Client: Which surface of the target does this minibinder cover? The target is a hemerythrin-like domain-containing protein from Sedimenticola.

Target sequence: MIVWSVISASARENKMSQTEESTIAGEHAVQISMIDLLRRSIKEGKSIDEKTAILDQLISYTEVHFMSEQLIMRQHSYEGYDEHDGEHDILMEQLLTINNQVLSNETRLEIKLLRELRELLLTHIATHDKKLANYLASTEN

Starting binder: NNFDYEKAAAPLLLRLFKDIMKYVPPGLQKPKLKILLPRVKKLDPETREEVLETMLEEASNSSDEVVAAIAEELD

Co-folded model of the target and the binder:
């Protein structure tokens, strides 16, 4: 019966973690969806105004998402704060670079930079955000 | 092309507000709210009213300064 007890406890923990992961995963999916929408808009020849509107939403959403993570990390005195927040700065700098290319209507470079942003974001999620999530789960009372 | 920014942004803005109220010392909350509230103001009217109602309900139990900051930004 030890195996059944372990499986049962794991299922309960996954259920609670799954609710938090579902919220965080939903926010990451929004970011990826906006990146993919912007890439599609570029390929369809949308105007600078249309592309900028999507990009402004992506920047604003990402800023709020990062600000929430920064508050949580500061409140918990998270040891990984400087490294994690440094990654946020890199991602925001890439977004600003993309913004300059959208305003210049450099579509080939816009697509290249958005692909790179997508990869940077996915890597950040899989490493730094996962480490933070695991830290918070281990310190939860 | 079914992305609805308003539907995605509202829960995130509310989550950040709750984090500010929970984790930020009262004397430091107003600068954070000045970053958050302009984004709430840009939501469409129905979504904005729902978000603001939730924020005011939480703030009225704990912080007159936050209630005043919300009112000021809505002008």
């Amino acid at each position: 019966m030890i195996v059944w007890s372990v499986i049962s406890a794991s299922a309960r923990e996954n259920k609670m973690s799954q609710t938090e992961e579902s919220t965080i995963a939903g926010e990451h999916a929004v970011q990826i969806s906006m990146i993919d929408l912007l890439r599609r808009s570029i390929k369809e020849g949308k105007s600078i105004d249309e592309k900028t509107a999507i990009l402004d939403q992506l920047i604003s959403y990402t800023e709020v998402h990062f600000m929430s993570e920064q508050l949580i990390m500061r409140q918990h005195s998270y040891e990984g704060y400087d490294e994690h927040d440094g990654e946020h700065d890199i991602l925001m700098e890439q977004l600003l670079t993309i913004n300059n290319q959208v305003l210049s209507n450099e579509t080939r470079l816009e697509i290249k930079l958005l692909r790179e942003l997508r990869e940077l974001l996915l890597t950040h999620i899989a490493t730094h955000d996962k480490k933070l999530a695991n830290y918070l789960a281990s310190t939860e009372n | 092309n079914n992305f609805d920014y308003e539907k995605a942004a509202a829960p995130l803005l509310l989550r950040l507000f709750k984090d500010i109220m929970k984790y930020v010392p009262p004397g430091l909350q107003k600068p954070k709210l000045k970053i958050l509230l302009p984004r709430v103001k840009k939501l469409d009217p129905e979504t904005r009213e729902e978000v603001l109602e939730t924020m005011l309900e939480e703030a009225s139990n704990s912080s007159d300064e936050v209630v005043a900051a919300i009112a000021e930004e809505l002008d």

Consultant: It covers a helical face, with hydrophobic target residues such as Val30, Met34, Tyr61, Val64 and Met67 alongside polar Glu27, Glu63 and Ser68. All structures and outcomes here are computed predictions, not measurements. Each mutant carries swaps in the binder and is compared with the parent sequence, the best design so far.

Client: What happens with glutamine in place of Asp19, in the first helix?

Consultant: The modelled interface improves. Both residues hydrogen-bond to target Ser68, but the longer, neutral glutamine also packs against it, which may explain the gain. Gln19 joins the parent sequence.

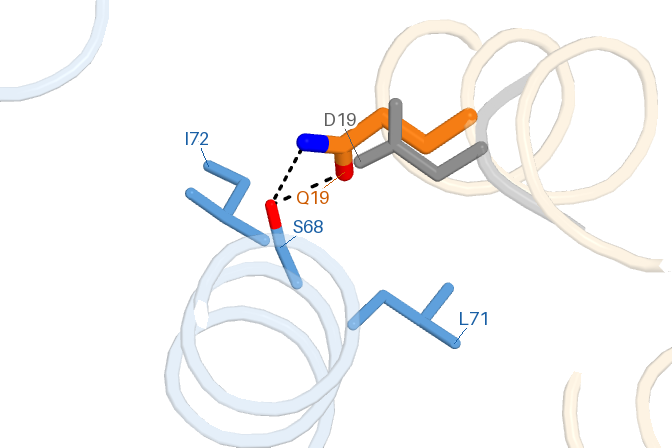
Glutamine in place of Asp19 near target Ser68, Leu71 and Ile72, with the old side chain gray, the new orange and target residues blue. Throughout, dashed lines are the polar contacts of just the one model drawn; only those that persist from model to model count as bonds in the text.

Client: And lysine in place of Leu16, with glutamate in place of Tyr23?

Consultant: This mutant is far less likely to bind, by the model, despite new hydrogen bonds from Lys16 to the target's Met67 backbone and from Glu23 to its Gln75. Placing lysine's charge against target Val64 and Met67 may be costly, though neither swap is isolated.

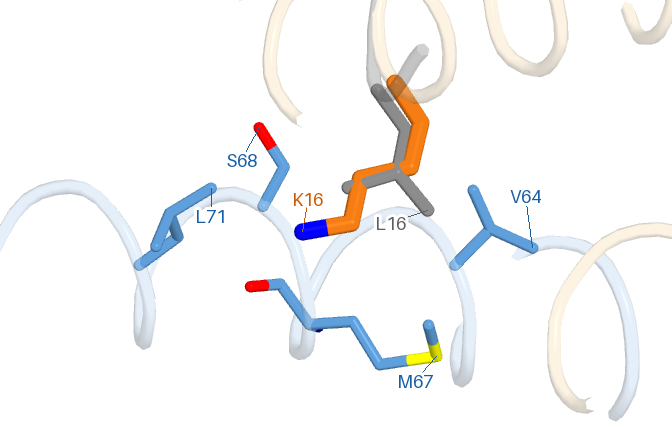
Lysine in place of Leu16, near target Val64, Met67 and Ser68.

Client: Methionine in place of Tyr5, plus leucine in place of Tyr23?

Consultant: The modelled interface is about as good, so the parent sequence stays. Met5 trades target Tyr61 for Leu37 and Ile54, while Leu23 adds target Leu71. Neither tyrosine appears essential.

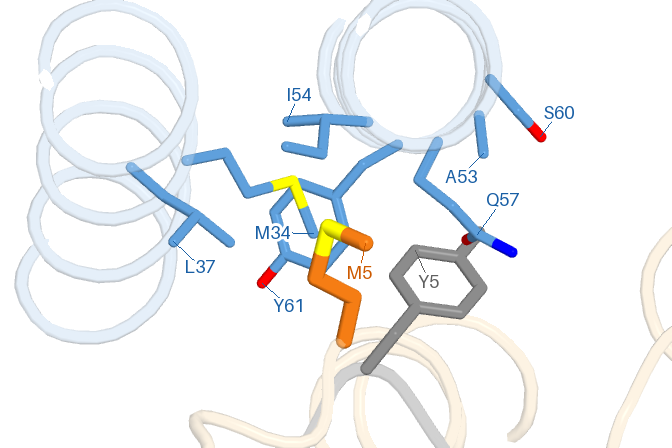
Methionine in place of Tyr5, near target Met34, Leu37, Ile54 and Tyr61.

Client: What about isoleucine in place of Leu12, in the first helix?

Consultant: Little changes in the prediction. Isoleucine has leucine's size and hydrophobicity, and touches the same target residues: Glu27, Tyr61, Val64 and His65. Leu12 stays.

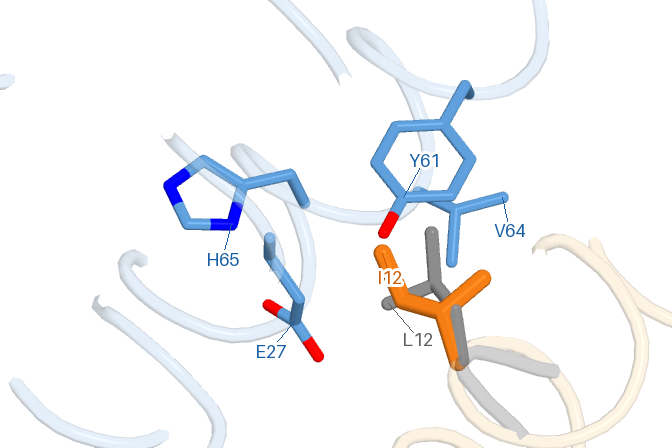
Isoleucine in place of Leu12, near target Glu27, Tyr61, Val64 and His65.

Client: Take tyrosine in place of Phe3, asparagine in place of Gln19 and lysine in place of Val24.

Consultant: The modelled interface deteriorates sharply. Phe3, in a loop, rests on target Val30, Met34 and Leu37, whereas Tyr3 finds no stable partner. Neither does Lys24, although Asn19 still hydrogen-bonds to target Ser68. The lost hydrophobic packing is a plausible cause, but the swaps cannot be separated.

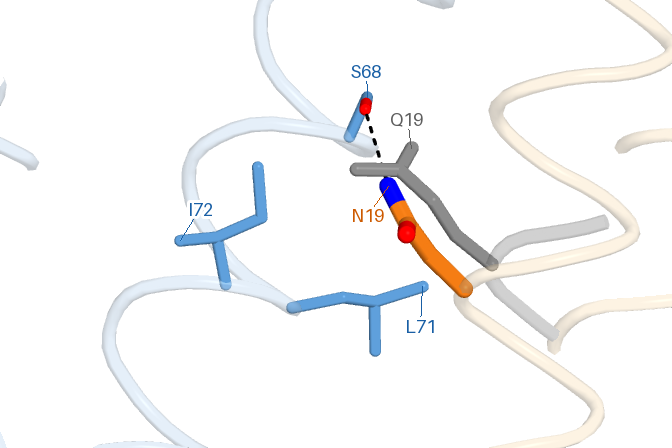
Asparagine in place of Gln19, near target Ser68, Leu71 and Ile72.

Client: Leucine in place of Arg15, in the first helix?

Consultant: By the model, binding becomes less likely. Arginine forms a salt bridge with target Glu27 and a hydrogen bond with Ser68. Leucine can make neither and only touches target Thr23, and the binder shifts. Those polar links probably help position it.

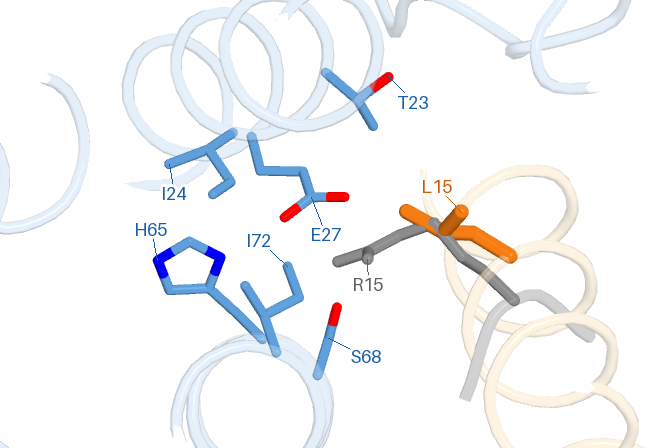
Leucine in place of Arg15, near target Thr23, Glu27 and Ser68.

Client: How does leucine in place of Tyr23 fare alone?

Consultant: The modelled interface holds level. Leucine keeps the contact with target Gln75 and adds Leu71, without evident benefit, so Tyr23 remains.

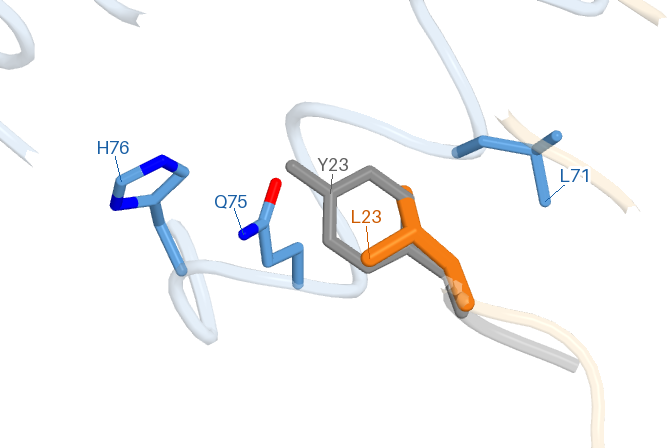
Leucine in place of Tyr23, near target Leu71 and Gln75.

Client: Phenylalanine in place of Ala8, with proline in place of Tyr23?

Consultant: The modelled interface deteriorates. Phe8 meets only target Val30, as alanine does. Pro23 hardly reaches target Gln75, and Gln19 loses its hold on target Ser68. Proline may distort the first helix, though the bulky phenylalanine could also contribute.

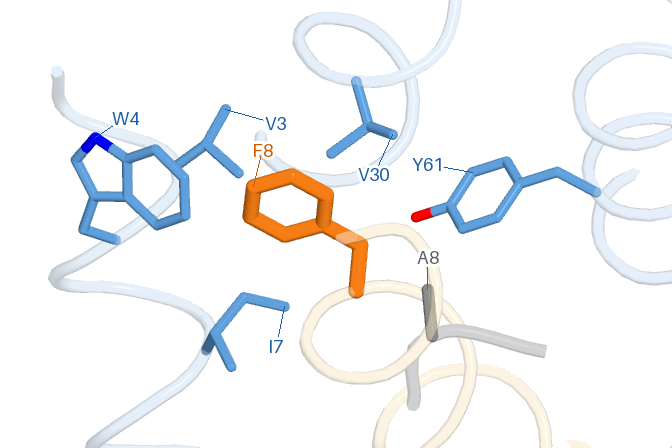
Phenylalanine in place of Ala8, near target Val30 and Tyr61.

Client: And phenylalanine in place of Leu12?

Consultant: Binding is much less likely, by the model, which cannot place this mutant with confidence. The large ring probably overfills the space leucine occupies among target Glu27, Tyr61, Val64 and His65.

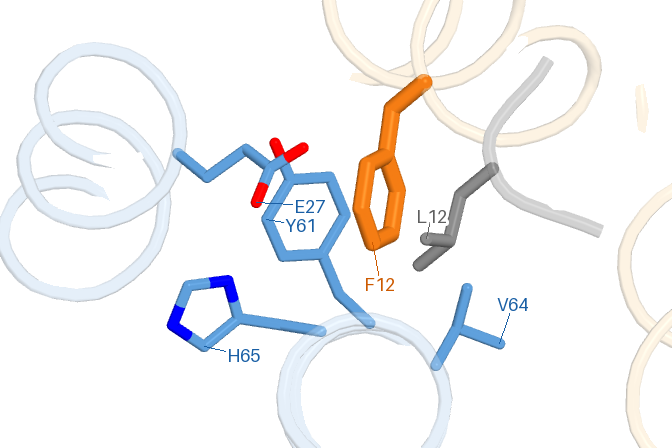
Phenylalanine in place of Leu12, near target Glu27, Tyr61, Val64 and His65.

Client: Histidine in place of Asn1?

Consultant: The prediction is essentially unchanged. Neither residue at this end of the chain keeps contact with the target, and the swap is dropped.

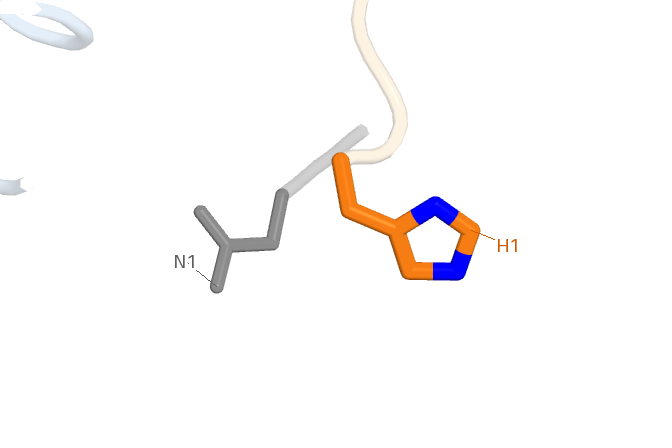
Histidine in place of Asn1, with the old binder overlaid on the new pose and no target residue close enough to draw.

Client: Consider phenylalanine in place of Tyr5, tyrosine in place of Gln19 and lysine in place of Glu53.

Consultant: That combination is less likely to bind, by the model. Phe5 exchanges target Tyr61 for Ile54, and Tyr19 hydrogen-bonds to target Glu20 instead of Ser68. Position 53, in the third helix, stays off the interface. The contacts single out no cause.

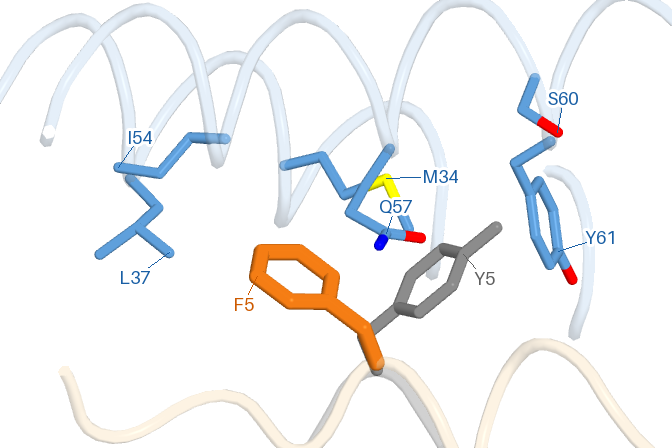
Phenylalanine in place of Tyr5, near target Met34, Ile54, Gln57 and Tyr61.

Client: Glutamine in place of Glu6, and lysine in place of Arg39?

Consultant: Here the modelled interface improves, and both swaps enter the parent sequence. In the second helix, Lys39 keeps arginine's salt bridge to target Glu63, loses the hydrogen bond to Ser60, and lies against Ser60, Glu63 and Val64. Binder Val24 and Lys32 also settle on target Leu71. Gln6 has no lasting contact, but removing a negative charge could help near this acidic face, so credit is uncertain.

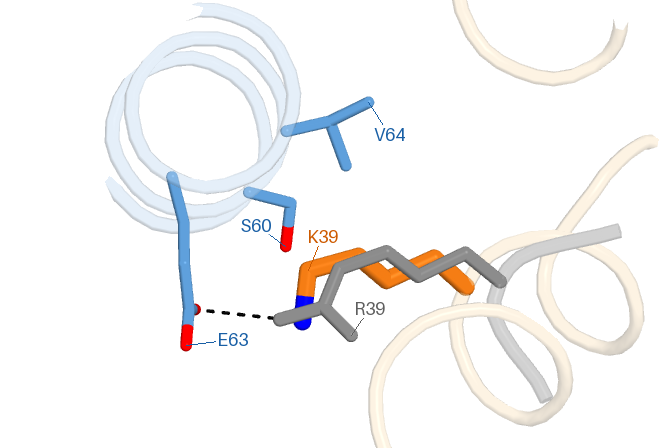
Lysine in place of Arg39, near target Ser60, Glu63 and Val64.

Client: What of phenylalanine in place of Tyr5, methionine in place of Tyr23 and histidine in place of Lys32?

Consultant: The modelled interface deteriorates. Phe5 loses target Tyr61, Met23 lacks the hydrogen bond tyrosine now makes to target Gln75, and His32 touches target Met67 instead of Leu71. Both mutants with Phe5 fare worse, but neither isolates it.

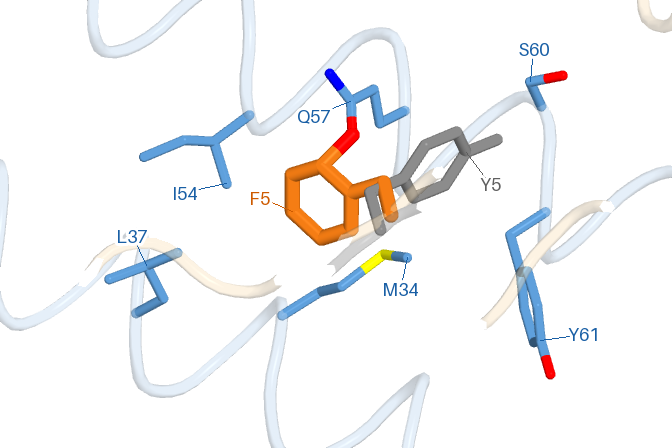
Phenylalanine in place of Tyr5, near target Met34, Gln57 and Tyr61.

Client: Leucine in place of Gln19, alanine in place of Tyr23 and glutamine in place of Lys32?

Consultant: Binding is about equally likely, by the model, and none is adopted. Hydrogen bonds to target Ser68 and Gln75 disappear, and Gln32 only grazes target Met67 and Leu71. Leu19 nestles against target Ser68 and Ile72, so packing may compensate.

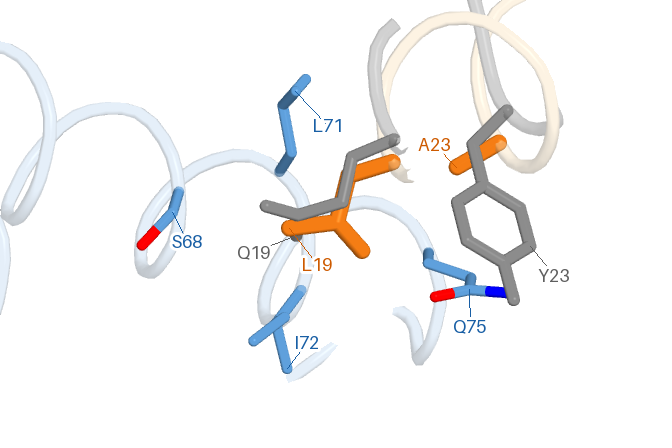
Leucine in place of Gln19 and alanine in place of Tyr23, near target Ser68, Ile72 and Gln75.

Client: Histidine in place of Leu12?

Consultant: The modelled interface neither gains nor loses much. Histidine retains leucine's packing and hydrogen-bonds to target Glu27 and the Tyr61 backbone, while a few contacts elsewhere vanish. Its ring, smaller and more polar than phenylalanine's, apparently fits. Leu12 is kept.

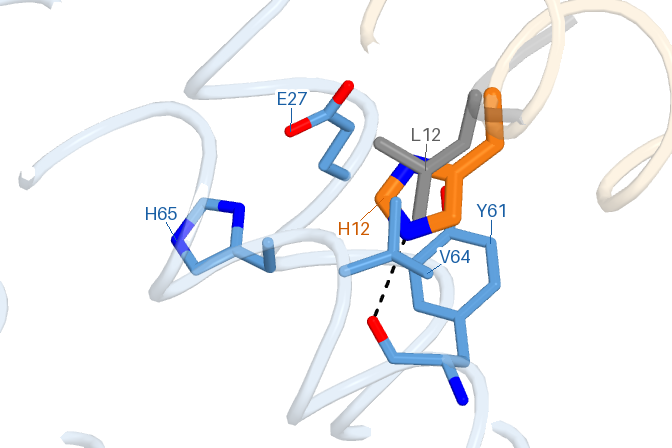
Histidine in place of Leu12, near target Glu27, Tyr61 and His65, with the old binder overlaid on the new pose.

Client: Valine in place of Leu16?

Consultant: It makes no real difference to the prediction, so leucine stays. Valine still covers target Val64, Met67 and Ser68, suggesting that a smaller hydrophobic residue suffices.

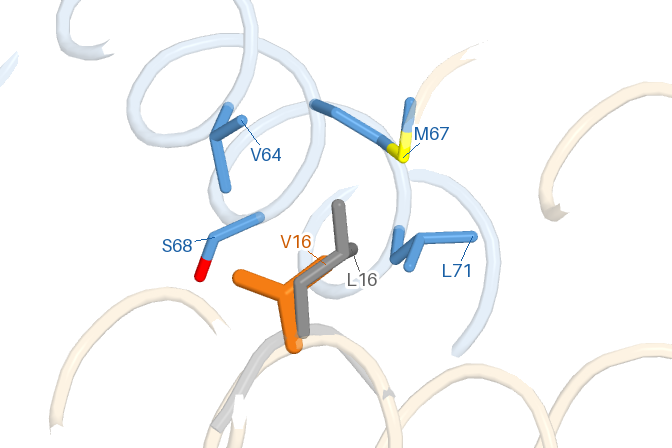
Valine in place of Leu16, near target Val64, Met67 and Ser68.

Client: Leucine in place of Tyr5, glutamate in place of Leu12 and threonine in place of Lys39?

Consultant: The modelled interface deteriorates severely, leaving no reliable placement. Glu12 would bring negative charge near target Glu27, and Thr39 cannot form lysine's salt bridge with target Glu63. Either could matter, as could losing Tyr5's packing.

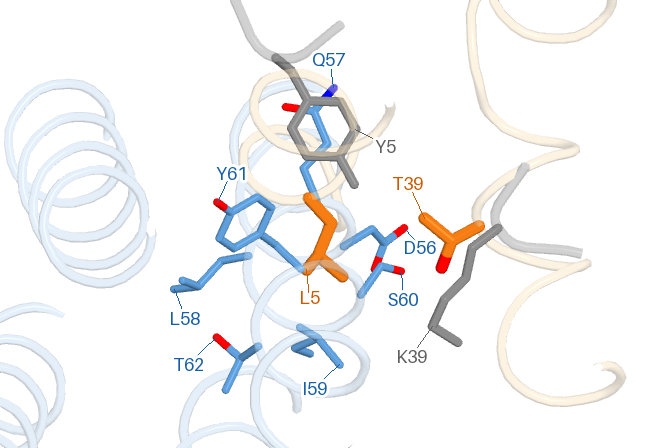
Leucine in place of Tyr5 and threonine in place of Lys39, overlaid on the earlier pose near target Gln57, Ser60 and Tyr61.

Client: Tyrosine in place of Leu13, arginine in place of Ile35 and methionine in place of Ala69?

Consultant: This mutant is more likely to bind, by the model, and all three are kept. Arg35, in the second helix, preserves isoleucine's contact with target Met67 and adds a salt bridge to Glu63. Tyr13 rests on target Val64 as leucine does, and Met69 lies off the interface. Binder Tyr5 moves from target Gln57 and Tyr61 to Val30 and Ser33, hydrogen-bonding to the serine. The salt bridge is a plausible contributor, though not isolated.

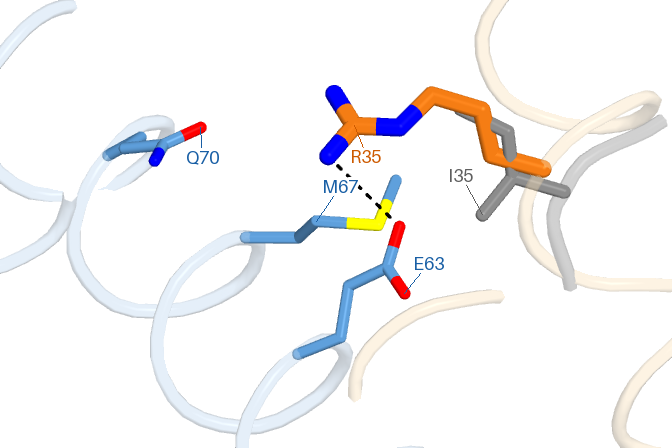
Arginine in place of Ile35, near target Glu63 and Met67.

Client: Which design is best overall?

Consultant: That one, carrying Gln6, Tyr13, Gln19, Arg35, Lys39 and Met69. Its interface is confidently predicted, and by the model it is far more likely to bind than the starting design.

Final binder: NNFDYQKAAAPLYLRLFKQIMKYVPPGLQKPKLKRLLPKVKKLDPETREEVLETMLEEASNSSDEVVAMIAEELD

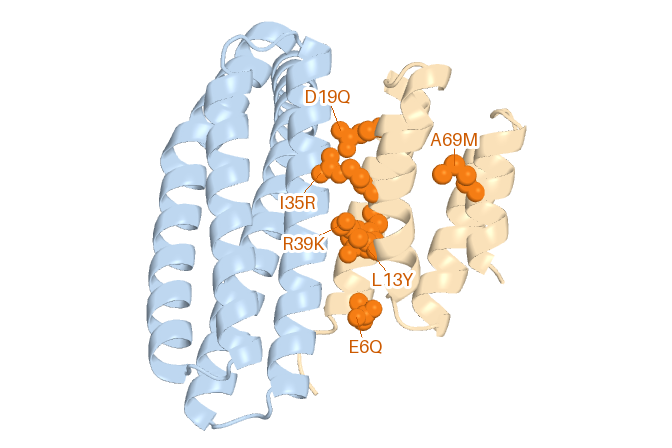
The final complex, with the target pale blue, the binder pale orange and side chains that differ from the start as orange spheres.

Client: So what does this target want from a binder?

Consultant: The predictions favor a hydrophobic center flanked by positive charges. Leucine-sized side chains at binder positions 12 and 16 cover target Tyr61, Val64 and Met67, with histidine tolerated at 12 and valine at 16. Arg15 pairs with target Glu27, and Arg35 and Lys39 with target Glu63. Gln19 suits target Ser68, while Phe3 and Tyr5 cover the patch around target Val30 and Met34. Position 23 accepts leucine as readily as tyrosine.

The predictions argue against phenylalanine at 12 and against trading Arg15 for a hydrophobic residue like leucine. Less certainly, since these swaps come only in combinations, they disfavor charges at 12 or 16, proline at 23, and losing Phe3's packing or the positive charge at 39.